Designing a minibinder for the Staphylococcus arginine repressor

The target was the arginine repressor of Staphylococcus, a DNA-binding protein that regulates arginine metabolism. The site centered on one of its beta strands, together with the loops and helices nearby.

Target sequence: MKREERQKFIEIIVQHNCITSKQDVIDIIEARFGIHFSLTTIANDFLQLNIHKVPSQHHRSRYQLISNDKPKYLEMLKKLYTDDIQRITVINHCILIQSSPGFGQTINFYIDALNLPDIIGTVSGNDTTMIMTRSTEVARCVVTTLFPAHQL

Starting minibinder, 90 residues: SDEEAKRRGRELLRRYIEAVRRGDEEEADRILEELRKIDEGGVPIIAVKTREFVQISVIAGGRLWIFSYKKEAPAPYAAIILEMAIMALE

Modelled complex:
Amino acid sequence: MKREERQKFIEIIVQHNCITSKQDVIDIIEARFGIHFSLTTIANDFLQLNIHKVPSQHHRSRYQLISNDKPKYLEMLKKLYTDDIQRITVINHCILIQSSPGFGQTINFYIDALNLPDIIGTVSGNDTTMIMTRSTEVARCVVTTLFPAHQL
Amino acid sequence: SDEEAKRRGRELLRRYIEAVRRGDEEEADRILEELRKIDEGGVPIIAVKTREFVQISVIAGGRLWIFSYKKEAPAPYAAIILEMAIMALE
């Protein structure tokens, strides 16, 4: 199965199913087509398709295709700050964000998509996002920009 | 085997870091293409180069890690992030 064909099926799967993990997509593709794709392959497809875990107040959070609407990204970060971000720490040149499981990559996506000039790079895991800047003072400014309600 | 594929991935990432440190963009691009071919073999590394950034996705210990840096990032900072990707493969 070619990448383009796989990605079309992934869009359909995410739009028609309540997908709460990337493994759900792997399992559906394997059940339907008999083909096993790695988690890394599906994760990259999600990134290319702009599919990320979206917060919900009343239901399990699920993966959705996200539009390229930058004003909405900052709104979504504010919602995540209230509901799913557990801790923000400035350590030297870096910002460490600890979150509910699954939101590490989502936070990373929103931050990268804002393309703030003071951010050099990011690292994310399932519940962790690290943002690298050029200095502690810049890191604090970035926190204020992204999360204006947060007290450092 | 999975361990051989991980060793190949770490080797390519180390070469990539050295190319980034030297500013050898042509060699860096060749190594990124080699990394893409490893993914086709089921190895848990995916490299993506976009207009704005380079991203390395790694699965280690059942966990997905994403390492990202801007293309215009100073080489020492890019190297730090890439070293973390190597450590995630160990």

At the outset, the binder's third strand paired with the target's strand, with binder residues 66, 68 and 70 making backbone hydrogen bonds to target Ser124, Thr122 and Ile120, respectively. The binder's third helix covered a nonpolar patch formed by target Ile120, Met130 and Met132.

Each candidate made one or more swaps in the best design so far, called the baseline. All structures and outcomes here are computed predictions rather than measurements, and real binding may differ.

Candidate 1. Versus the starting design, the Y16L+S68P+P76A variant was predicted to be a far weaker binder. It could not be placed reliably on the target and was dropped. Of the original residues, only Ser68 had a steady contact, its backbone bond to target Thr122. Proline lacks an amide hydrogen and fits poorly within a strand, so disrupted pairing is a plausible cause, although the two helix swaps may have contributed.

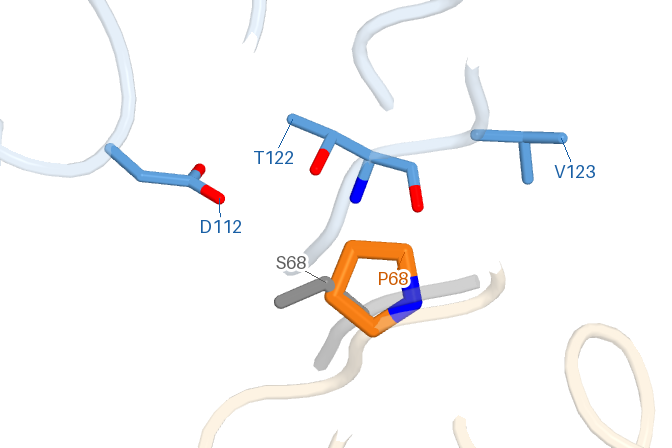
S68P laid onto the earlier pose near target Asp112, Thr122 and Val123, with the old side chain gray, the new one orange and target residues blue. Only one of the repeated predictions is pictured each time, with dashes for its possible hydrogen bonds; the text goes by what most predictions agree on, which may be fewer bonds.

Candidate 2. When the binder took on S68R alone, its predicted engagement with the target was enhanced. Arg68 kept the backbone bond to target Thr122 and added a salt bridge to target Asp112, an acidic partner well suited to its long, positively charged side chain. Elsewhere, binder Tyr77 gained contacts with target His93 and Arg134, while binder Lys70 lost a hydrogen bond to target Asn115. The new charge pair is the simplest explanation for the gain, and this design became the baseline.

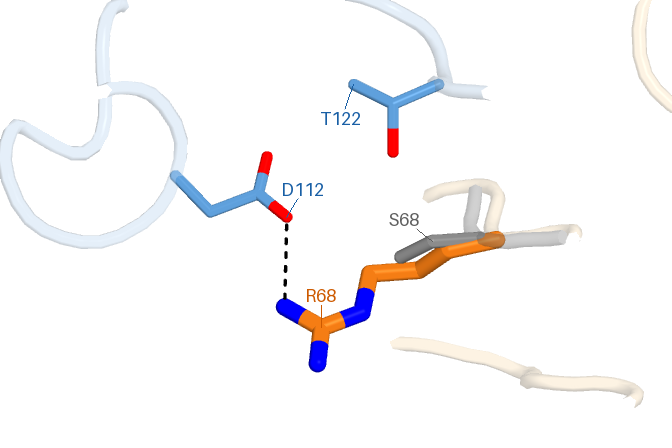
S68R shown with target Asp112 and Thr122.

Candidate 3. The modelled grip of the F67I+R68S variant loosened sharply. No dependable complex emerged, so the baseline stood. The swaps removed both the arginine that paired with target Asp112 and the aromatic ring that lay against target Val123. Since the starting design had docked with serine at 68, the smaller, branched isoleucine at 67 probably added damage of its own.

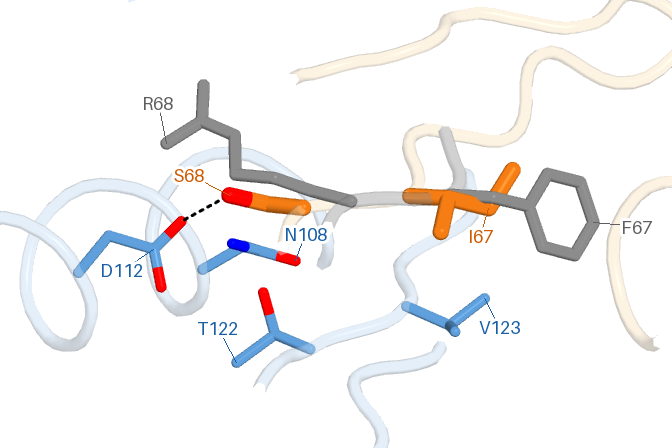
F67I and R68S with target Asn108, Asp112, Thr122 and Val123.

Candidate 4. Against the baseline, I66Q+K70I+Y77M was predicted to bind about equally well. Gln66 still touched target Gln105 but lost Leu47. Ile70 kept the strand pairing with target Ile120 while giving up lysine's hydrogen bonds to the backbone of target Leu116 and Ile119. Met77 covered target Ile120 and Met132 without reaching His93 or Arg134. Preserving the backbone bonds and the nonpolar cover may have been enough, though gains and losses could also have cancelled. None of these swaps was kept.

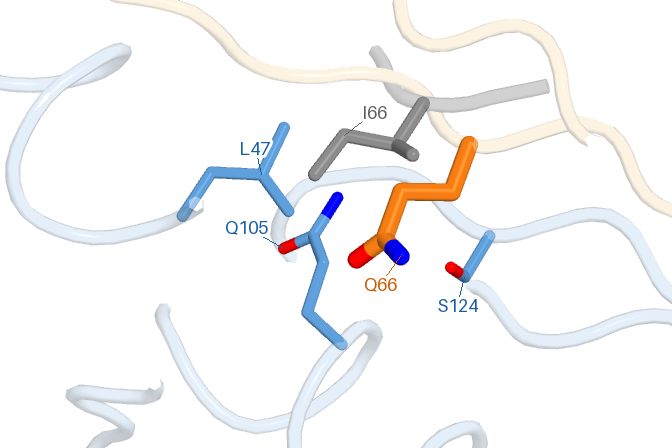
I66Q beside target Leu47, Gln105 and Ser124.

Candidate 5. With Y16L+I66N, the binder was expected to engage the target more strongly. Position 16, in the first helix, had no lasting target contact before or after. The polar Asn66 kept the backbone bond to target Ser124 but shed isoleucine's packing against target Leu47 and Gln105. Meanwhile, binder Asp39 formed a salt bridge with target Arg3, and binder Lys70 settled against target Ile120. These indirect changes may have helped, but neither swap can be credited separately. Both entered the baseline.

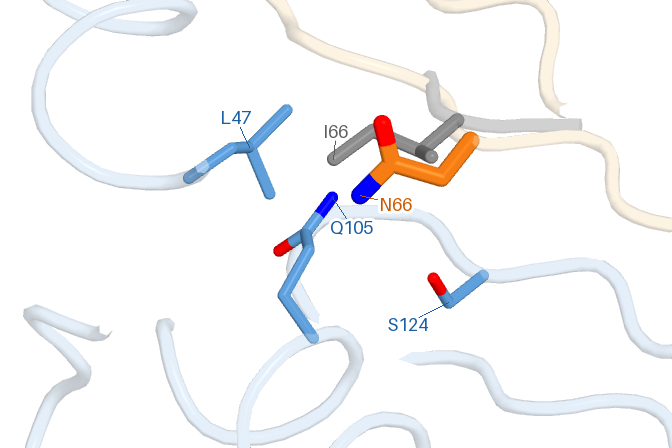
I66N beside target Leu47, Gln105 and Ser124.

Candidate 6. The computed grip of the A47P+V48I+K49S variant tightened. All three positions lay in the binder's first strand, and none held a steady contact with the target in either version. The interface even lost some interactions, including the recent salt bridge to target Arg3, so the contacts do not explain the improvement. The three swaps were carried forward together.

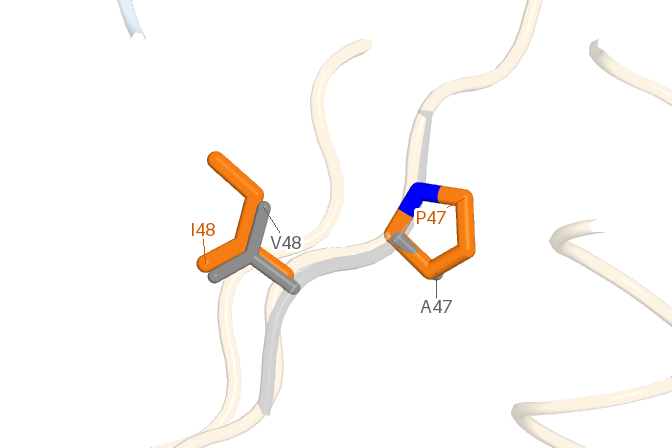
A47P and V48I, with no target residue near enough to be drawn.

Candidate 7. Compared with the baseline, A73P+Y77F was predicted to be much the weaker binder. Ala73, in a binder loop, had only grazed target Ile120, whereas Pro73 pressed against it. Phe77 stayed on target Ile120 and Met132 but lost the contact with His93 and, lacking tyrosine's hydroxyl, the hydrogen bond to the Arg134 backbone. Binder Lys70 also stopped packing against target Ile120. Either a stiffer loop or the altered ring could have been responsible, and both swaps were discarded.

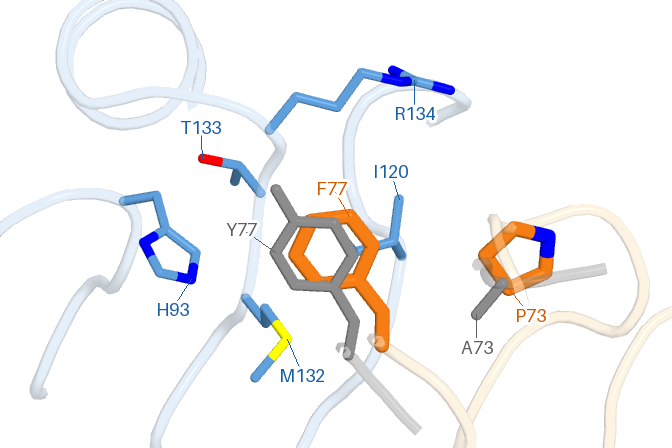
A73P and Y77F with target His93, Ile120, Met132 and Arg134.

Candidate 8. Giving the binder G42Y+N66T+R68M severely impaired its predicted engagement. Thr66 and Met68 maintained the strand pairing, but the neutral methionine lay against target Gly121 and could not replace the salt bridge to Asp112. In a binder loop, Gly42 had brushed target Thr40, while Tyr42 found no stable partner. The missing charge is a likely contributor, though the three effects cannot be separated. The baseline was unchanged.

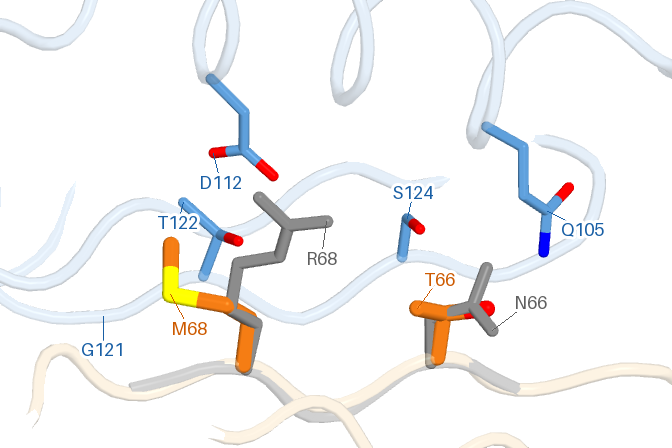
N66T and R68M near target Gln105, Asp112, Gly121, Thr122 and Ser124, with the old binder laid onto the new pose.

Candidate 9. The grip of the V43Q+R68S variant was predicted to loosen greatly. Loop position 43 stayed at the fringe of the interface, near target Thr40. Ser68 retained the backbone bond to target Thr122 and even formed a hydrogen bond to Asp112, but the salt bridge was gone, as was binder Tyr77's contact with target His93. A short, neutral hydroxyl seems a poor substitute for arginine here, although V43Q may share the blame. Neither swap was adopted.

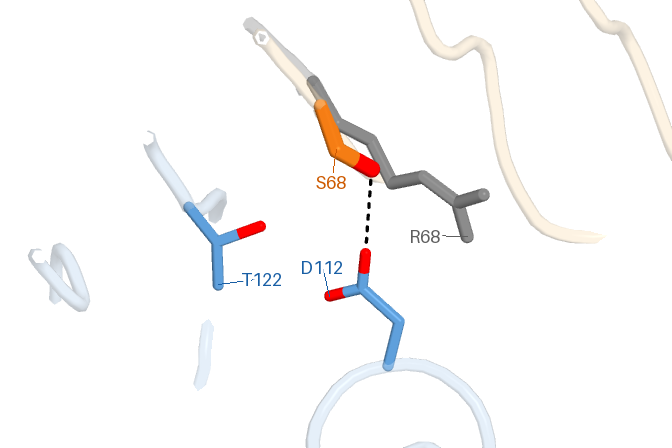
R68S shown with target Asp112 and Thr122.

Candidate 10. Versus the baseline, P44R+Y77F was computed to be the stronger binder. Position 44, in the first strand, made no consistent target contact as either proline or arginine. Phe77 again gave up the hydrogen bond to target Arg134, but this time its ring stayed against His93 as well as Ile120 and Met132. Binder Trp65 also regained a contact with target Val123. These small changes do not clearly account for the result. The pair joined the baseline.

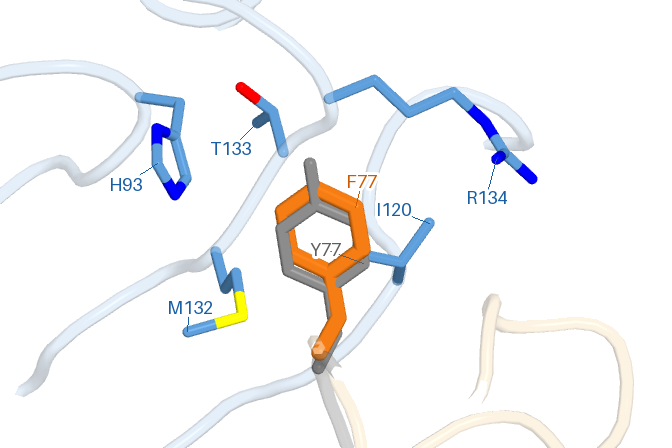
Y77F among target His93, Ile120, Met132 and Arg134.

Candidate 11. When the binder took on the reversal F77Y, its expected engagement was preserved. The hydrogen bond to the target's Arg134 backbone returned, and the ring kept the same neighbors. The hydroxyl thus appeared to add little, perhaps because bonding to the target merely replaced bonding to water. By inference, P44R was the likelier source of the gain in candidate 10, and A73P of the loss in candidate 7. The baseline kept Phe77.

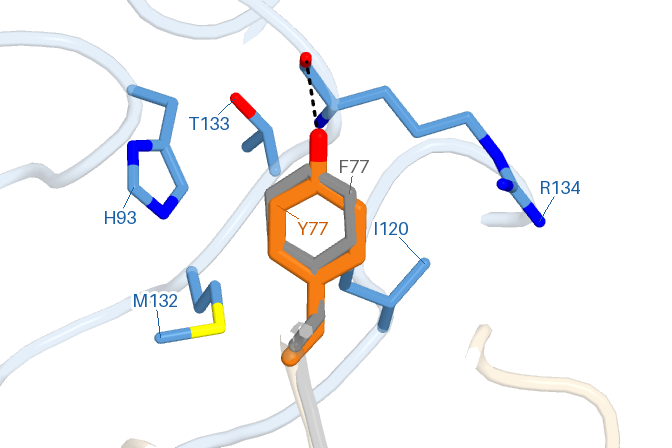
F77Y among target His93, Ile120, Met132 and Arg134.

Candidate 12. With E52L+R68T, the modelled grip on the target loosened. Threonine is comfortable in strands and kept the backbone bond to target Thr122, but it lost both the packing and the salt bridge that arginine made with Asp112. In a binder loop, Leu52 lost the glancing contact that glutamate had with target Asn115. The result again fits a preference for positive charge at 68, without isolating it. Both swaps were set aside.

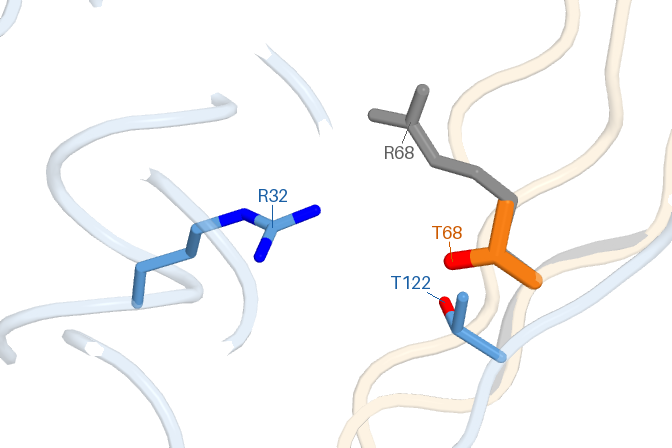
R68T with target Arg32 and Thr122, the old binder laid onto the new pose.

Candidate 13. Relative to the baseline, R68E+M84W was predicted to bind more weakly. Glu68 remained paired with target Thr122 but put a negative charge beside Asp112, presumably turning attraction into repulsion. In the third helix, the bulky Trp84 kept methionine's contact with target Met130 and also reached Val123. Whether that extra packing helped or hurt cannot be told from this pair, and the baseline stayed in place.

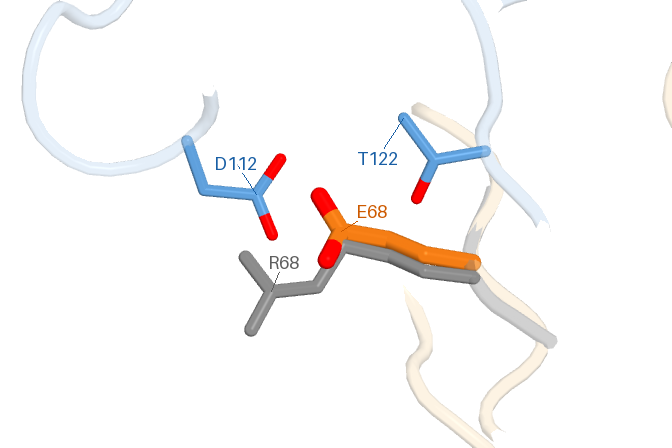
R68E shown with target Asp112 and Thr122.

Candidate 14. Introducing A73V alone impaired the binder's computed engagement. Valine rested against target Ile120, which alanine had only skimmed. However, binder Lys70 lost its packing against target Ile119 and Ile120, and binder Phe77 lost target His93. Similar losses had accompanied proline at 73, suggesting that extra bulk in this loop nudges neighboring side chains out of position. Alanine was retained.

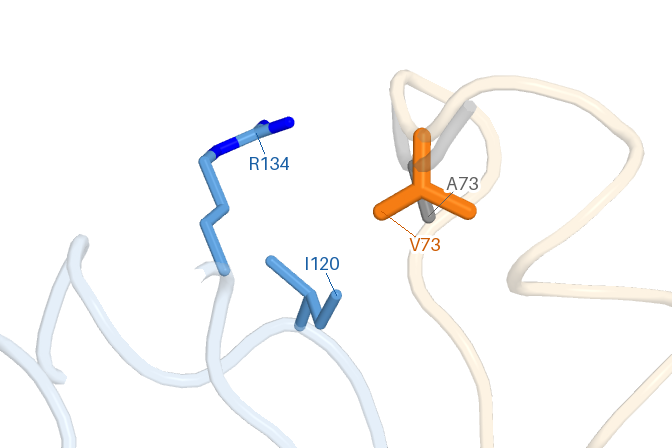
A73V near target Ile120 and Arg134.

Candidate 15. The predicted grip of the I46V variant neither tightened nor loosened appreciably. In the baseline, Ile46 of the first strand had no persistent target contact, while the slightly smaller valine met target Leu47. This nonpolar contact away from the paired strands apparently counted for little, and the swap was not kept.

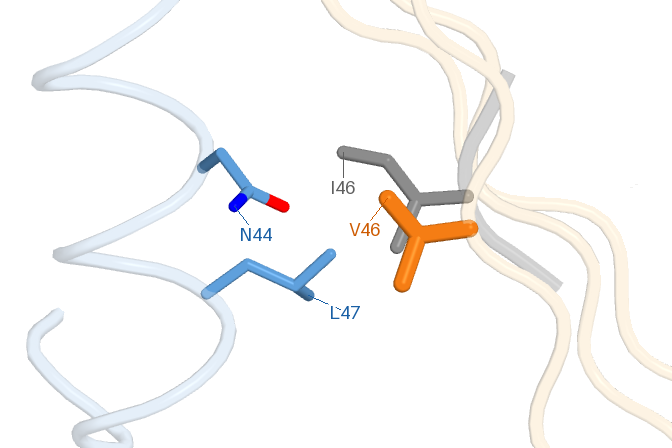
I46V near target Asn44 and Leu47.

The best design overall was candidate 10, which carried Y16L+P44R+A47P+V48I+K49S+I66N+S68R+Y77F. It was predicted to bind far better than the starting design, and its interface was modelled with confidence.

Final sequence: SDEEAKRRGRELLRRLIEAVRRGDEEEADRILEELRKIDEGGVRIIPISTREFVQISVIAGGRLWNFRYKKEAPAPFAAIILEMAIMALE

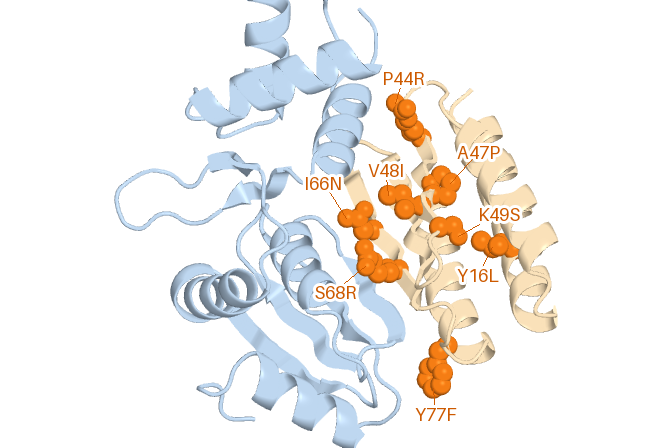
The final complex, with the target pale blue, the binder pale orange and side chains that differ from the start as orange spheres.

For this target, the predictions favor a binder strand whose backbone at 66, 68 and 70 pairs with target Ser124, Thr122 and Ile120. The clearest side-chain preference is arginine at 68, opposite target Asp112. Position 66 can be polar, while lysine at 70 reaches the backbone of target Leu116 and Ile119 but may be replaceable. The aromatic Trp65 and Phe67 of the binder cover target Val123.

On the binder's third helix, the predictions accept phenylalanine or tyrosine at 77, against target His93, Ile120 and Met132, with nonpolar Ile80, Ile81 and Met84 covering the target's methionine patch. They favor keeping a small alanine at 73 and avoiding neutral or acidic residues at 68. Less directly, they argue against proline in the pairing strand and against losing the ring at 67. Swaps outside the interface can also improve predicted binding, while an added contact need not.